Substitutions at the interface between a nanobody and a ribosomal protein acetyltransferase

The starting design is a 114-residue nanobody (VHH) modelled against ribosomal protein S18-alanine N-acetyltransferase from Actinomycetota. Its CDR1 and CDR2 loops lie across a target helix and a neighboring strand, while CDR3 and the framework reach toward the target's C-terminal region. All structures and binding effects described here come from computation, and none is measured.

Target sequence: MITIKPEVREMAAVDVDQVYAIEASAHVTPWSRLTFQREIANKRHNICLVAEVGESVVGFVCLYHVLDEGHVTNIAVAAPYQNKGIATRLMLEAVERVVKRGIKRLTLEVRKSNTKAQYLYIKFGFKMSGLRKAYYTDNREDALVFWTGDISDGNYQRLFKEIREGLDDRE

Starting nanobody sequence: QVQLVESGGGLVQVGGSLRLSCVVSGSDDYDNIIGWYRQAPGKRREMVADISFNGVTDYAGSVKGRFTISRDNAKKTSYLQMNNVKPEDTGVYYCRLLAIDSYWGQGTQVTVSS

Computed backbone of the complex, before any changes:
């Protein structure tokens, strides 16, 4: 029996084809390959991570940050690897990196219909703070706007430790 | 003031069933998760199951297929249906409202007898 424990690392140009395949299968209006290449190149403002199982890229997360705020701009996991803690591991690694960069708060938009993503974000201390009507151009679906509190403070770091410990206890 | 009150605990025979309830008051948060945790004597409190406002569930491996979590948002109540119970299910069951400042109930005792 082999435990699925992904290795999370920075996304590189060689990953873009595998990342795009995940993106295109997961999202109705996918980012282009060029978009991923630009995100990777902007090391100043972007953090882009992949999750690897063996030599396969099975998930990714992208964040944009400026001043003390970060934005989770994209996250997806390949369908066969969903519901195995990979998105949680990607988020843990992303939050850890943005805290090291002095980021204090995270935000994102999520489709009102995307209840699984909302579940993940709530576990990471995101709270709904607003709604943007007809935000998604493909079907004019509303977006929920989520924010964290201060991710560097002790209460958040206790939550973060609890999430990591819960994931490790899955084996 | 957020309060969680568990009920429905008691004595149950091995292989039997029991339904726990948790009533949440003082919270109108749209984006909450209600969880059930348990603690056996001398052991750490462990996650059993949780459920988001929008109905997404997760289960500990030890209870998957035997326990079912549900919620009724109109009544602000979560239910834990425990089927095919085993001796290792004995413990105090706690309801939790997951947030940065987590809120816990007082617990309800479940004892599985052979």

Numbering is sequential along each chain and follows no antibody scheme. Target Tyr119 is central, surrounded by binder Ile33, Ser52, Val56 and Asp50, which hydrogen-bonds to it. Binder Asn54 hydrogen-bonds to target Gln118, and binder Asp31 to the backbone of target Met128. Around this patch, binder Asp29, Arg44, Asp58 and Arg96 form salt bridges with target Lys127, Asp169, Arg170 and Glu162, respectively. Each candidate is made from, and compared with, the best design so far, called the parent.

S52G, in CDR2, is disfavored by the calculation. Binder Ser52 rests against target Tyr119, and with glycine the complex has no reliable pose. Removing the side chain may both cost that contact and loosen the loop.

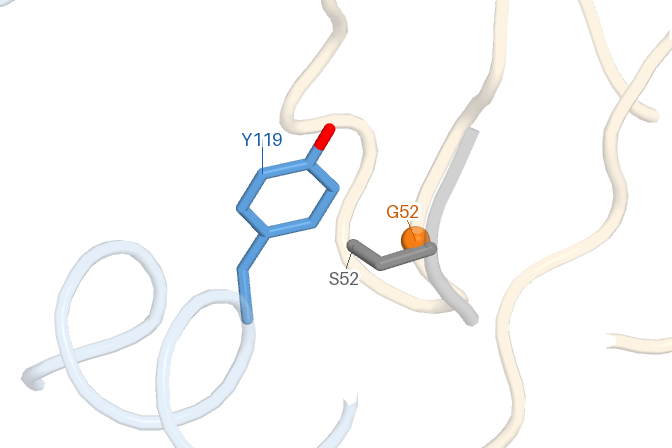
S52G beside target Tyr119, with the old side chain in gray, the new one in orange and target residues in blue. The close-ups each come from a single predicted structure, whose polar contacts are dashed; some don't hold up in repeat predictions, and the text doesn't count them.

V56Y, also in CDR2, ranks better. The tyrosine keeps the valine's packing against target Thr115, Lys116 and Tyr119 and adds a hydrogen bond to Asn83 in a target loop. The ring probably covers the helix while carrying its hydroxyl to a partner beyond the valine's reach. This candidate becomes the parent.

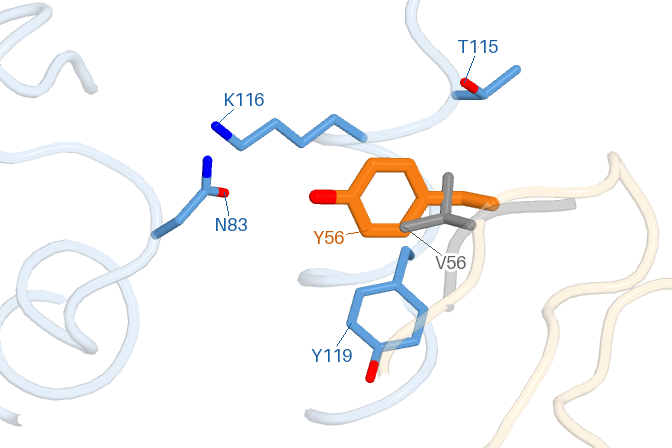
V56Y with target Asn83, Thr115, Lys116 and Tyr119.

With I33L/I100V, computed binding goes down. In CDR1, Leu33 meets the same target residues as the isoleucine: Tyr119, Ile122 and Lys123. In CDR3, Val100 stays against target Asn155 but exchanges Gly125 for Tyr156. Both substitutions preserve hydrophobicity, so altered shape may matter, although neither can be blamed individually.

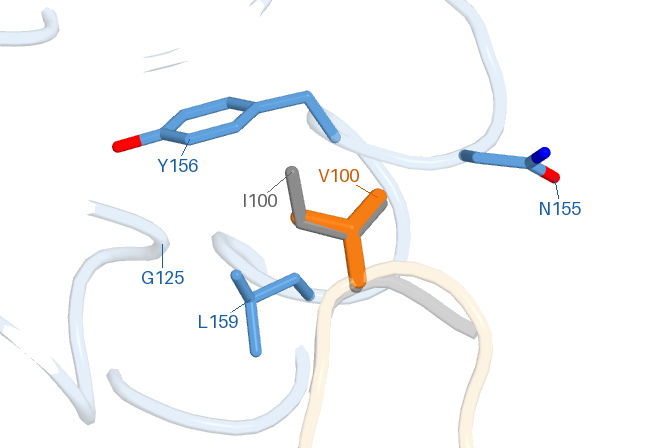
I100V with target Gly125, Asn155, Tyr156 and Leu159.

A99S, in CDR3, leaves the ranking about the same. The alanine only grazes target Leu159, and the serine makes similarly faint contact with Leu159 and Lys127. The added hydroxyl finds no evident hydrogen-bond partner, and the parent is retained.

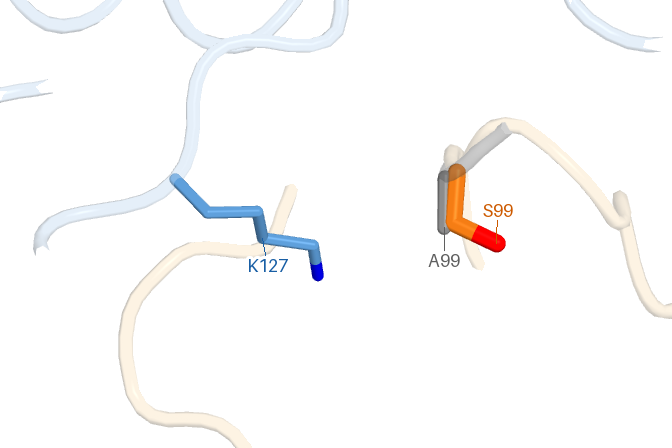
A99S beside target Lys127.

D31G/N54I ranks far worse. In the parent, binder Asp31 packs against target Met128 and makes hydrogen bonds along the strand at Lys127 and Met128, while binder Asn54 lies on target Thr115 and bonds to Gln118. The candidate cannot be placed with confidence. Losing polar side chains from two loops at once is a plausible cause.

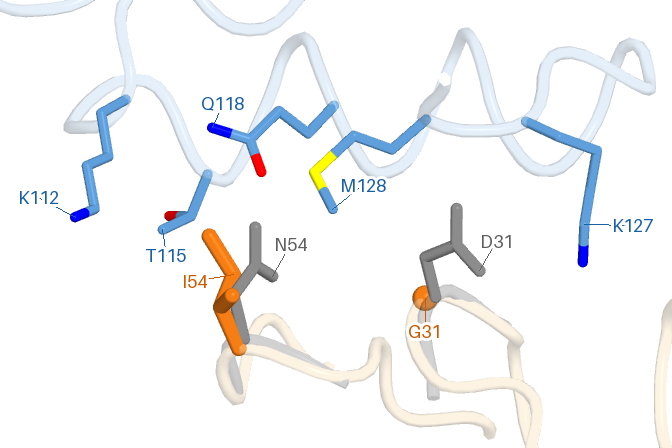
D31G/N54I laid onto the parent's pose, with target Thr115, Gln118, Lys127 and Met128.

S52L is predicted to be harmful. Where the serine touches only target Tyr119, the leucine also reaches Gln118 and Ile122. Elsewhere, binder Asp58 gains a hydrogen bond to target Tyr119, and binder Leu98 settles against target Lys123. These added contacts do not explain the decline, though the larger side chain may fit awkwardly against the helix.

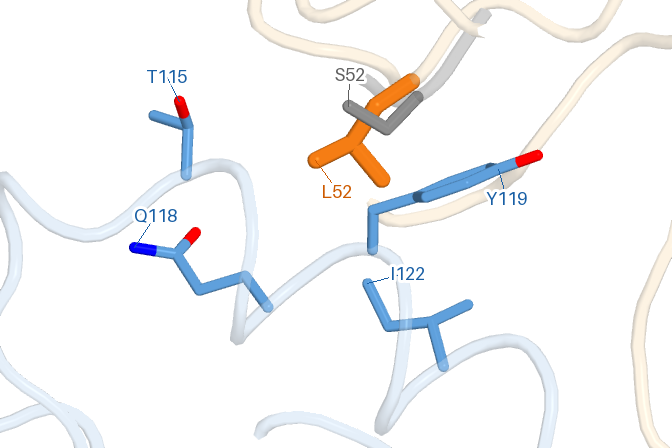
S52L with target Thr115, Gln118, Tyr119 and Ile122.

The calculation strongly disfavors N54T/D58W, a pair in CDR2. The parent's Asn54 hydrogen-bonds to target Gln118 and its Asp58 pairs with target Arg170, whereas the candidate yields no dependable pose. Threonine may be too short for the first interaction and tryptophan lacks the charge for the second, but their effects cannot be separated.

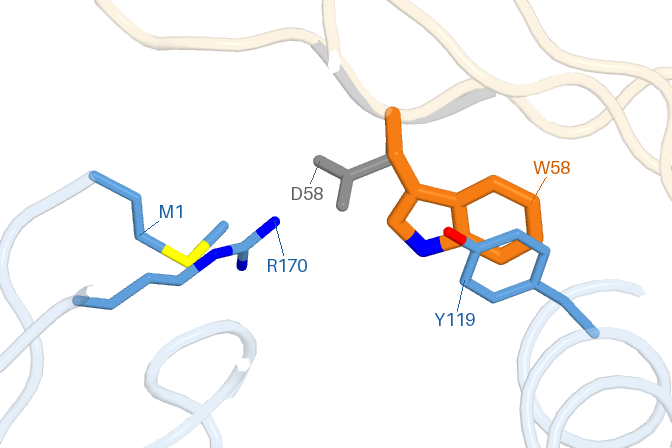
D58W laid onto the parent's pose, with target Met1, Tyr119 and Arg170.

N32S/I100M ranks worse. Binder Asn32, in CDR1, only brushes target Ile122, while binder Ile100 lies against target Gly125 and Asn155. Neither replacement holds a consistent contact, and binder Ser52 also loses its packing on target Tyr119. The pair thus seems to disturb the fit beyond the substituted positions.

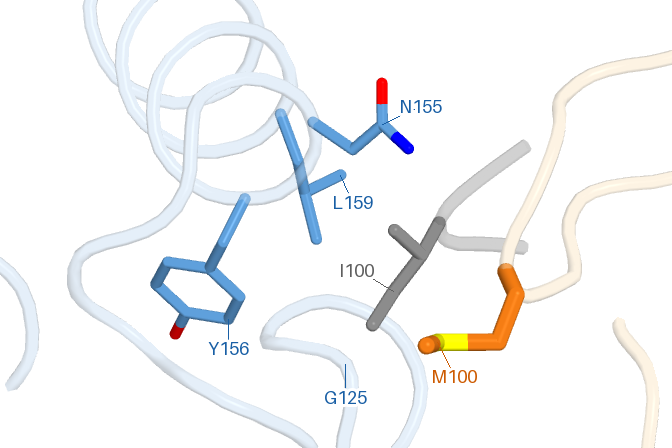
I100M with target Gly125, Asn155, Tyr156 and Leu159.

With D31I/I100A, computed binding goes up. Binder Ile31 gives up the aspartate's hydrogen bonds to the strand and packs against target Ile122 and Met128. Binder Ala100 loses the isoleucine's packing and only skims target Lys127, while binder Asp58 gains a hydrogen bond to target Tyr119. Covering hydrophobic target side chains may outweigh the lost bonds, but the gain belongs to the pair. Both substitutions are carried forward.

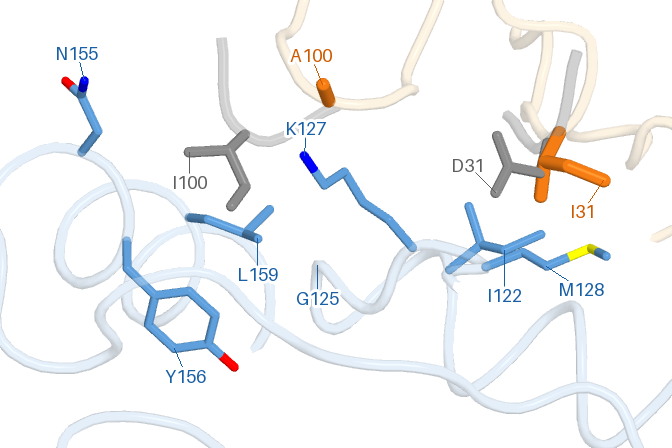
D31I/I100A with target Ile122, Gly125, Lys127, Met128 and Asn155.

Y30N/Y56H is strongly disfavored. Binder position 30, in CDR1, has no stable target contact before or after. His56 still meets target Lys116 and Tyr119 but lacks the tyrosine's bond to Asn83 and its packing on Thr115. Binder Asp58 also lets go of target Tyr119, although binder Asp50 gains a salt bridge with target Lys123. Histidine's shorter reach is a likely contributor, but an effect of Y30N on loop shape remains possible.

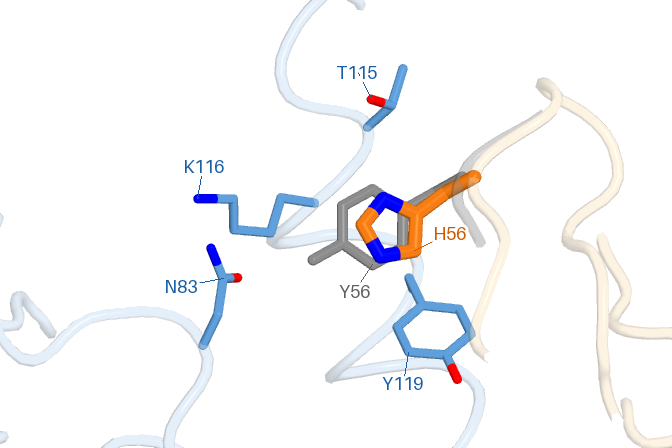
Y56H with target Asn83, Thr115, Lys116 and Tyr119.

For I33W, computed binding falls steeply. The isoleucine sits among target Tyr119, Ile122 and Lys123. The candidate adopts a different pose, with the tryptophan against target Gln157, Arg158 and Lys161 and hydrogen-bonded to the Gln157 backbone. The move suggests that the indole is too large for the original site.

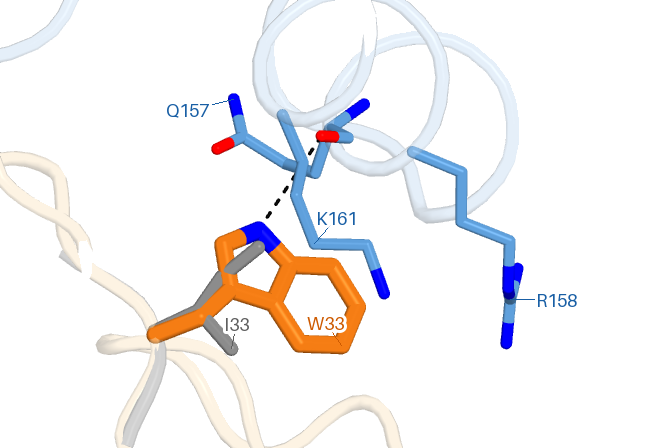
I33W with target Gln157, Arg158 and Lys161, the parent laid onto the new pose.

Y30N/S52N ranks far worse. In the parent, Tyr30 has no lasting target contact and Ser52 lies against target Tyr119, while the candidate's placement is uncertain. Poor tolerance of asparagine at position 52 would agree with the glycine and leucine results, but Y30N also appears in another strongly disfavored pair and could contribute.

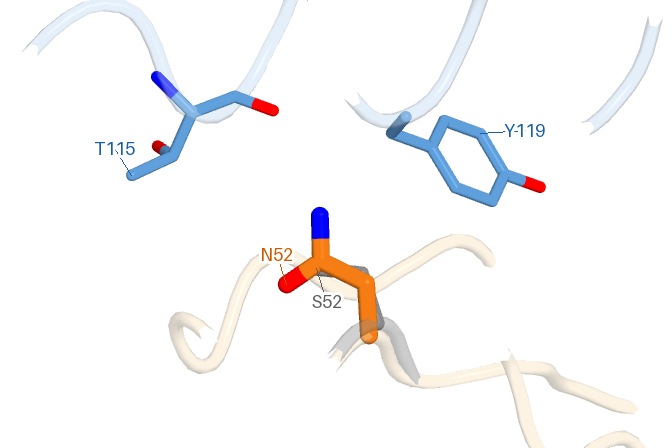
S52N laid onto the parent's pose, with target Thr115 and Tyr119.

S52H/Y59F is predicted to be very harmful. It puts a ring where binder Ser52 meets target Tyr119 and removes the hydroxyl from CDR2 Tyr59, which lightly touches target Arg170. No trustworthy pose results. Crowding at position 52 is a reasonable inference, though this pair does not isolate it.

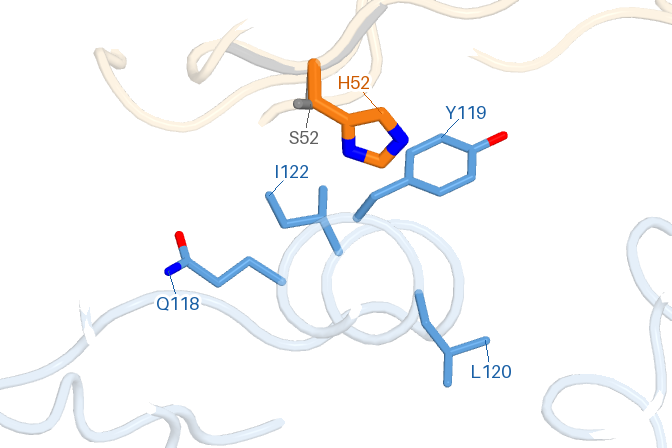
S52H laid onto the parent's pose, with target Gln118, Tyr119, Leu120 and Ile122.

I33F is heavily disfavored by the calculation. The parent's packing against target Tyr119, Ile122 and Lys123 gives way to a complex that cannot be modelled reliably. Together with the leucine and tryptophan candidates, this suggests that the site needs isoleucine's compact, β-branched shape as well as its hydrophobicity.

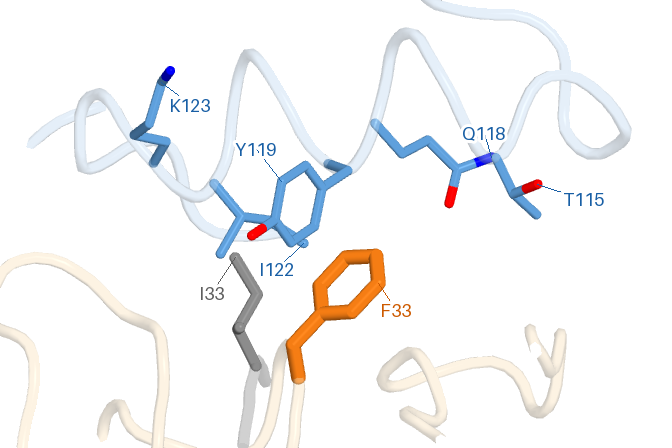
I33F with target Thr115, Gln118, Tyr119, Ile122 and Lys123.

With Y56F/A100P, computed binding drops sharply. Like histidine, Phe56 keeps target Lys116 and Tyr119 but loses Asn83 and Thr115. Binder Pro100 packs against target Gly125 and Lys127, making more contact than the alanine, yet it may constrain CDR3 unfavorably. The repeated loss at position 56 points to a role for the tyrosine hydroxyl, although a second substitution is present each time.

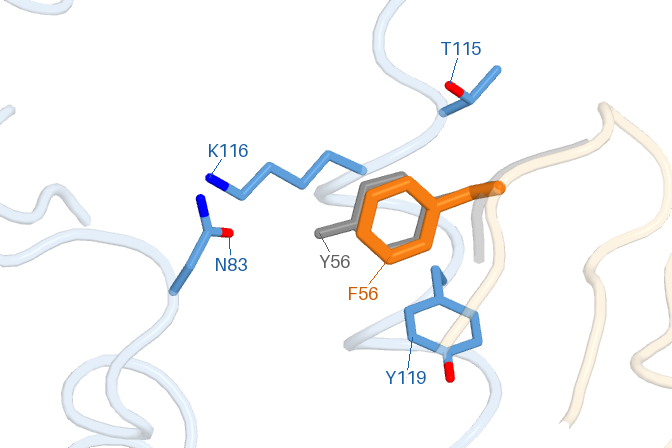
Y56F with target Asn83, Thr115, Lys116 and Tyr119.

F53Y/A99S is favored by the calculation. In CDR2, Tyr53 preserves the phenylalanine's packing on target Ile122 and adds a hydrogen bond to Gln118. Binder Ser99 lightly touches target Ile122, Gly125 and Phe126, where the alanine has no persistent contact. Binder Asp29 and Ala100 gain packing on target Lys127, while binder Asp58 loses its bond to target Tyr119. Because A99S alone is neutral in an earlier parent, the hydroxyl at position 53 is the likelier source of the gain. This candidate becomes the parent.

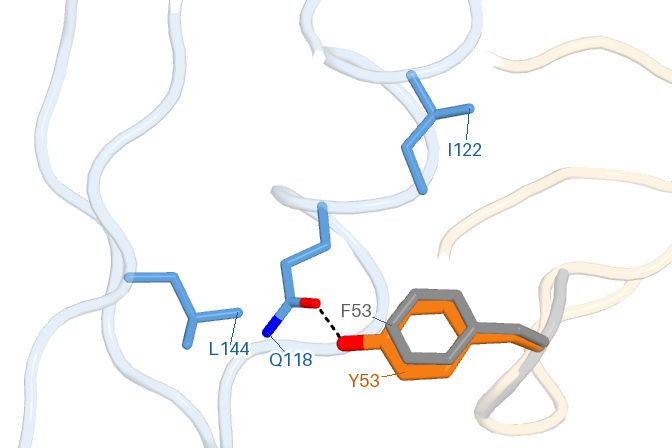
F53Y with target Gln118, Ile122 and Leu144.

L98V, in CDR3, is predicted to be harmless, ranking about level with the parent. The leucine lies against target Lys123, whereas the shorter valine only grazes Ile122, and binder Asp29 loses its packing on target Lys127. These contacts appear to count for little, and the substitution is not carried forward.

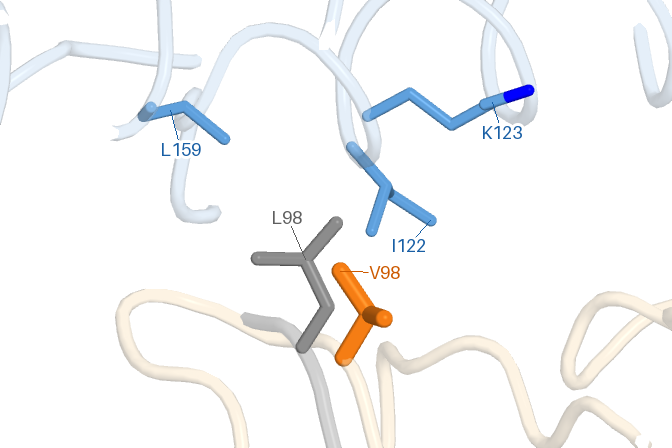
L98V with target Ile122, Lys123 and Leu159.

The best design overall carries D31I/F53Y/V56Y/A99S/I100A. It ranks far better than the starting design, and its interface is predicted with confidence.

Final nanobody sequence: QVQLVESGGGLVQVGGSLRLSCVVSGSDDYINIIGWYRQAPGKRREMVADISYNGYTDYAGSVKGRFTISRDNAKKTSYLQMNNVKPEDTGVYYCRLLSADSYWGQGTQVTVSS

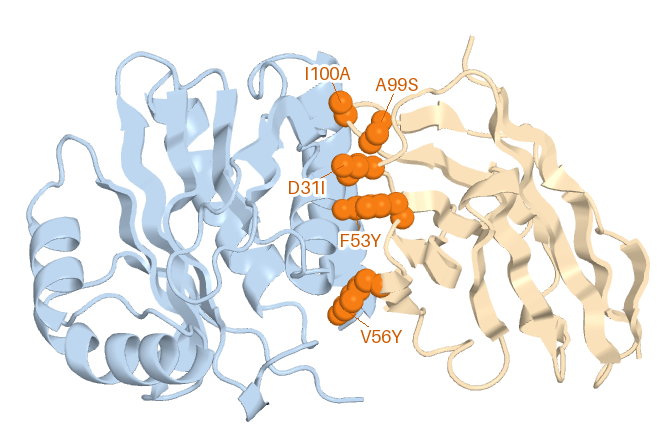
The final complex, with the target in pale blue, the binder in pale orange and side chains that differ from the start as orange spheres.

Against this target, the predictions favor a binder that covers the helix from Thr115 to Lys123 with closely fitting CDR1 and CDR2 side chains. Isoleucine suits binder position 33, against target Tyr119, Ile122 and Lys123, and also position 31, against Ile122 and Met128, at least alongside binder Ala100. Tyrosines at binder positions 53 and 56 combine packing with hydrogen bonds to target Gln118 and Asn83, respectively. A small serine is preferred at binder position 52, with polar Asp50 and Asn54 nearby bonding to target Tyr119 and Gln118.

The favored design also keeps complementary charges, pairing binder Arg44 with target Glu165 and Asp169, and binder Asp50, Asp58 and Arg96 with target Lys123, Arg170 and Glu162. Binder positions 98 and 99 tolerate the conservative changes tried. The predictions argue against aromatic residues at position 33 and against glycine or bulkier residues at 52. On the less direct evidence of paired substitutions, they also discourage replacing Tyr56 or giving up the polar contacts of Asn54 and Asp58.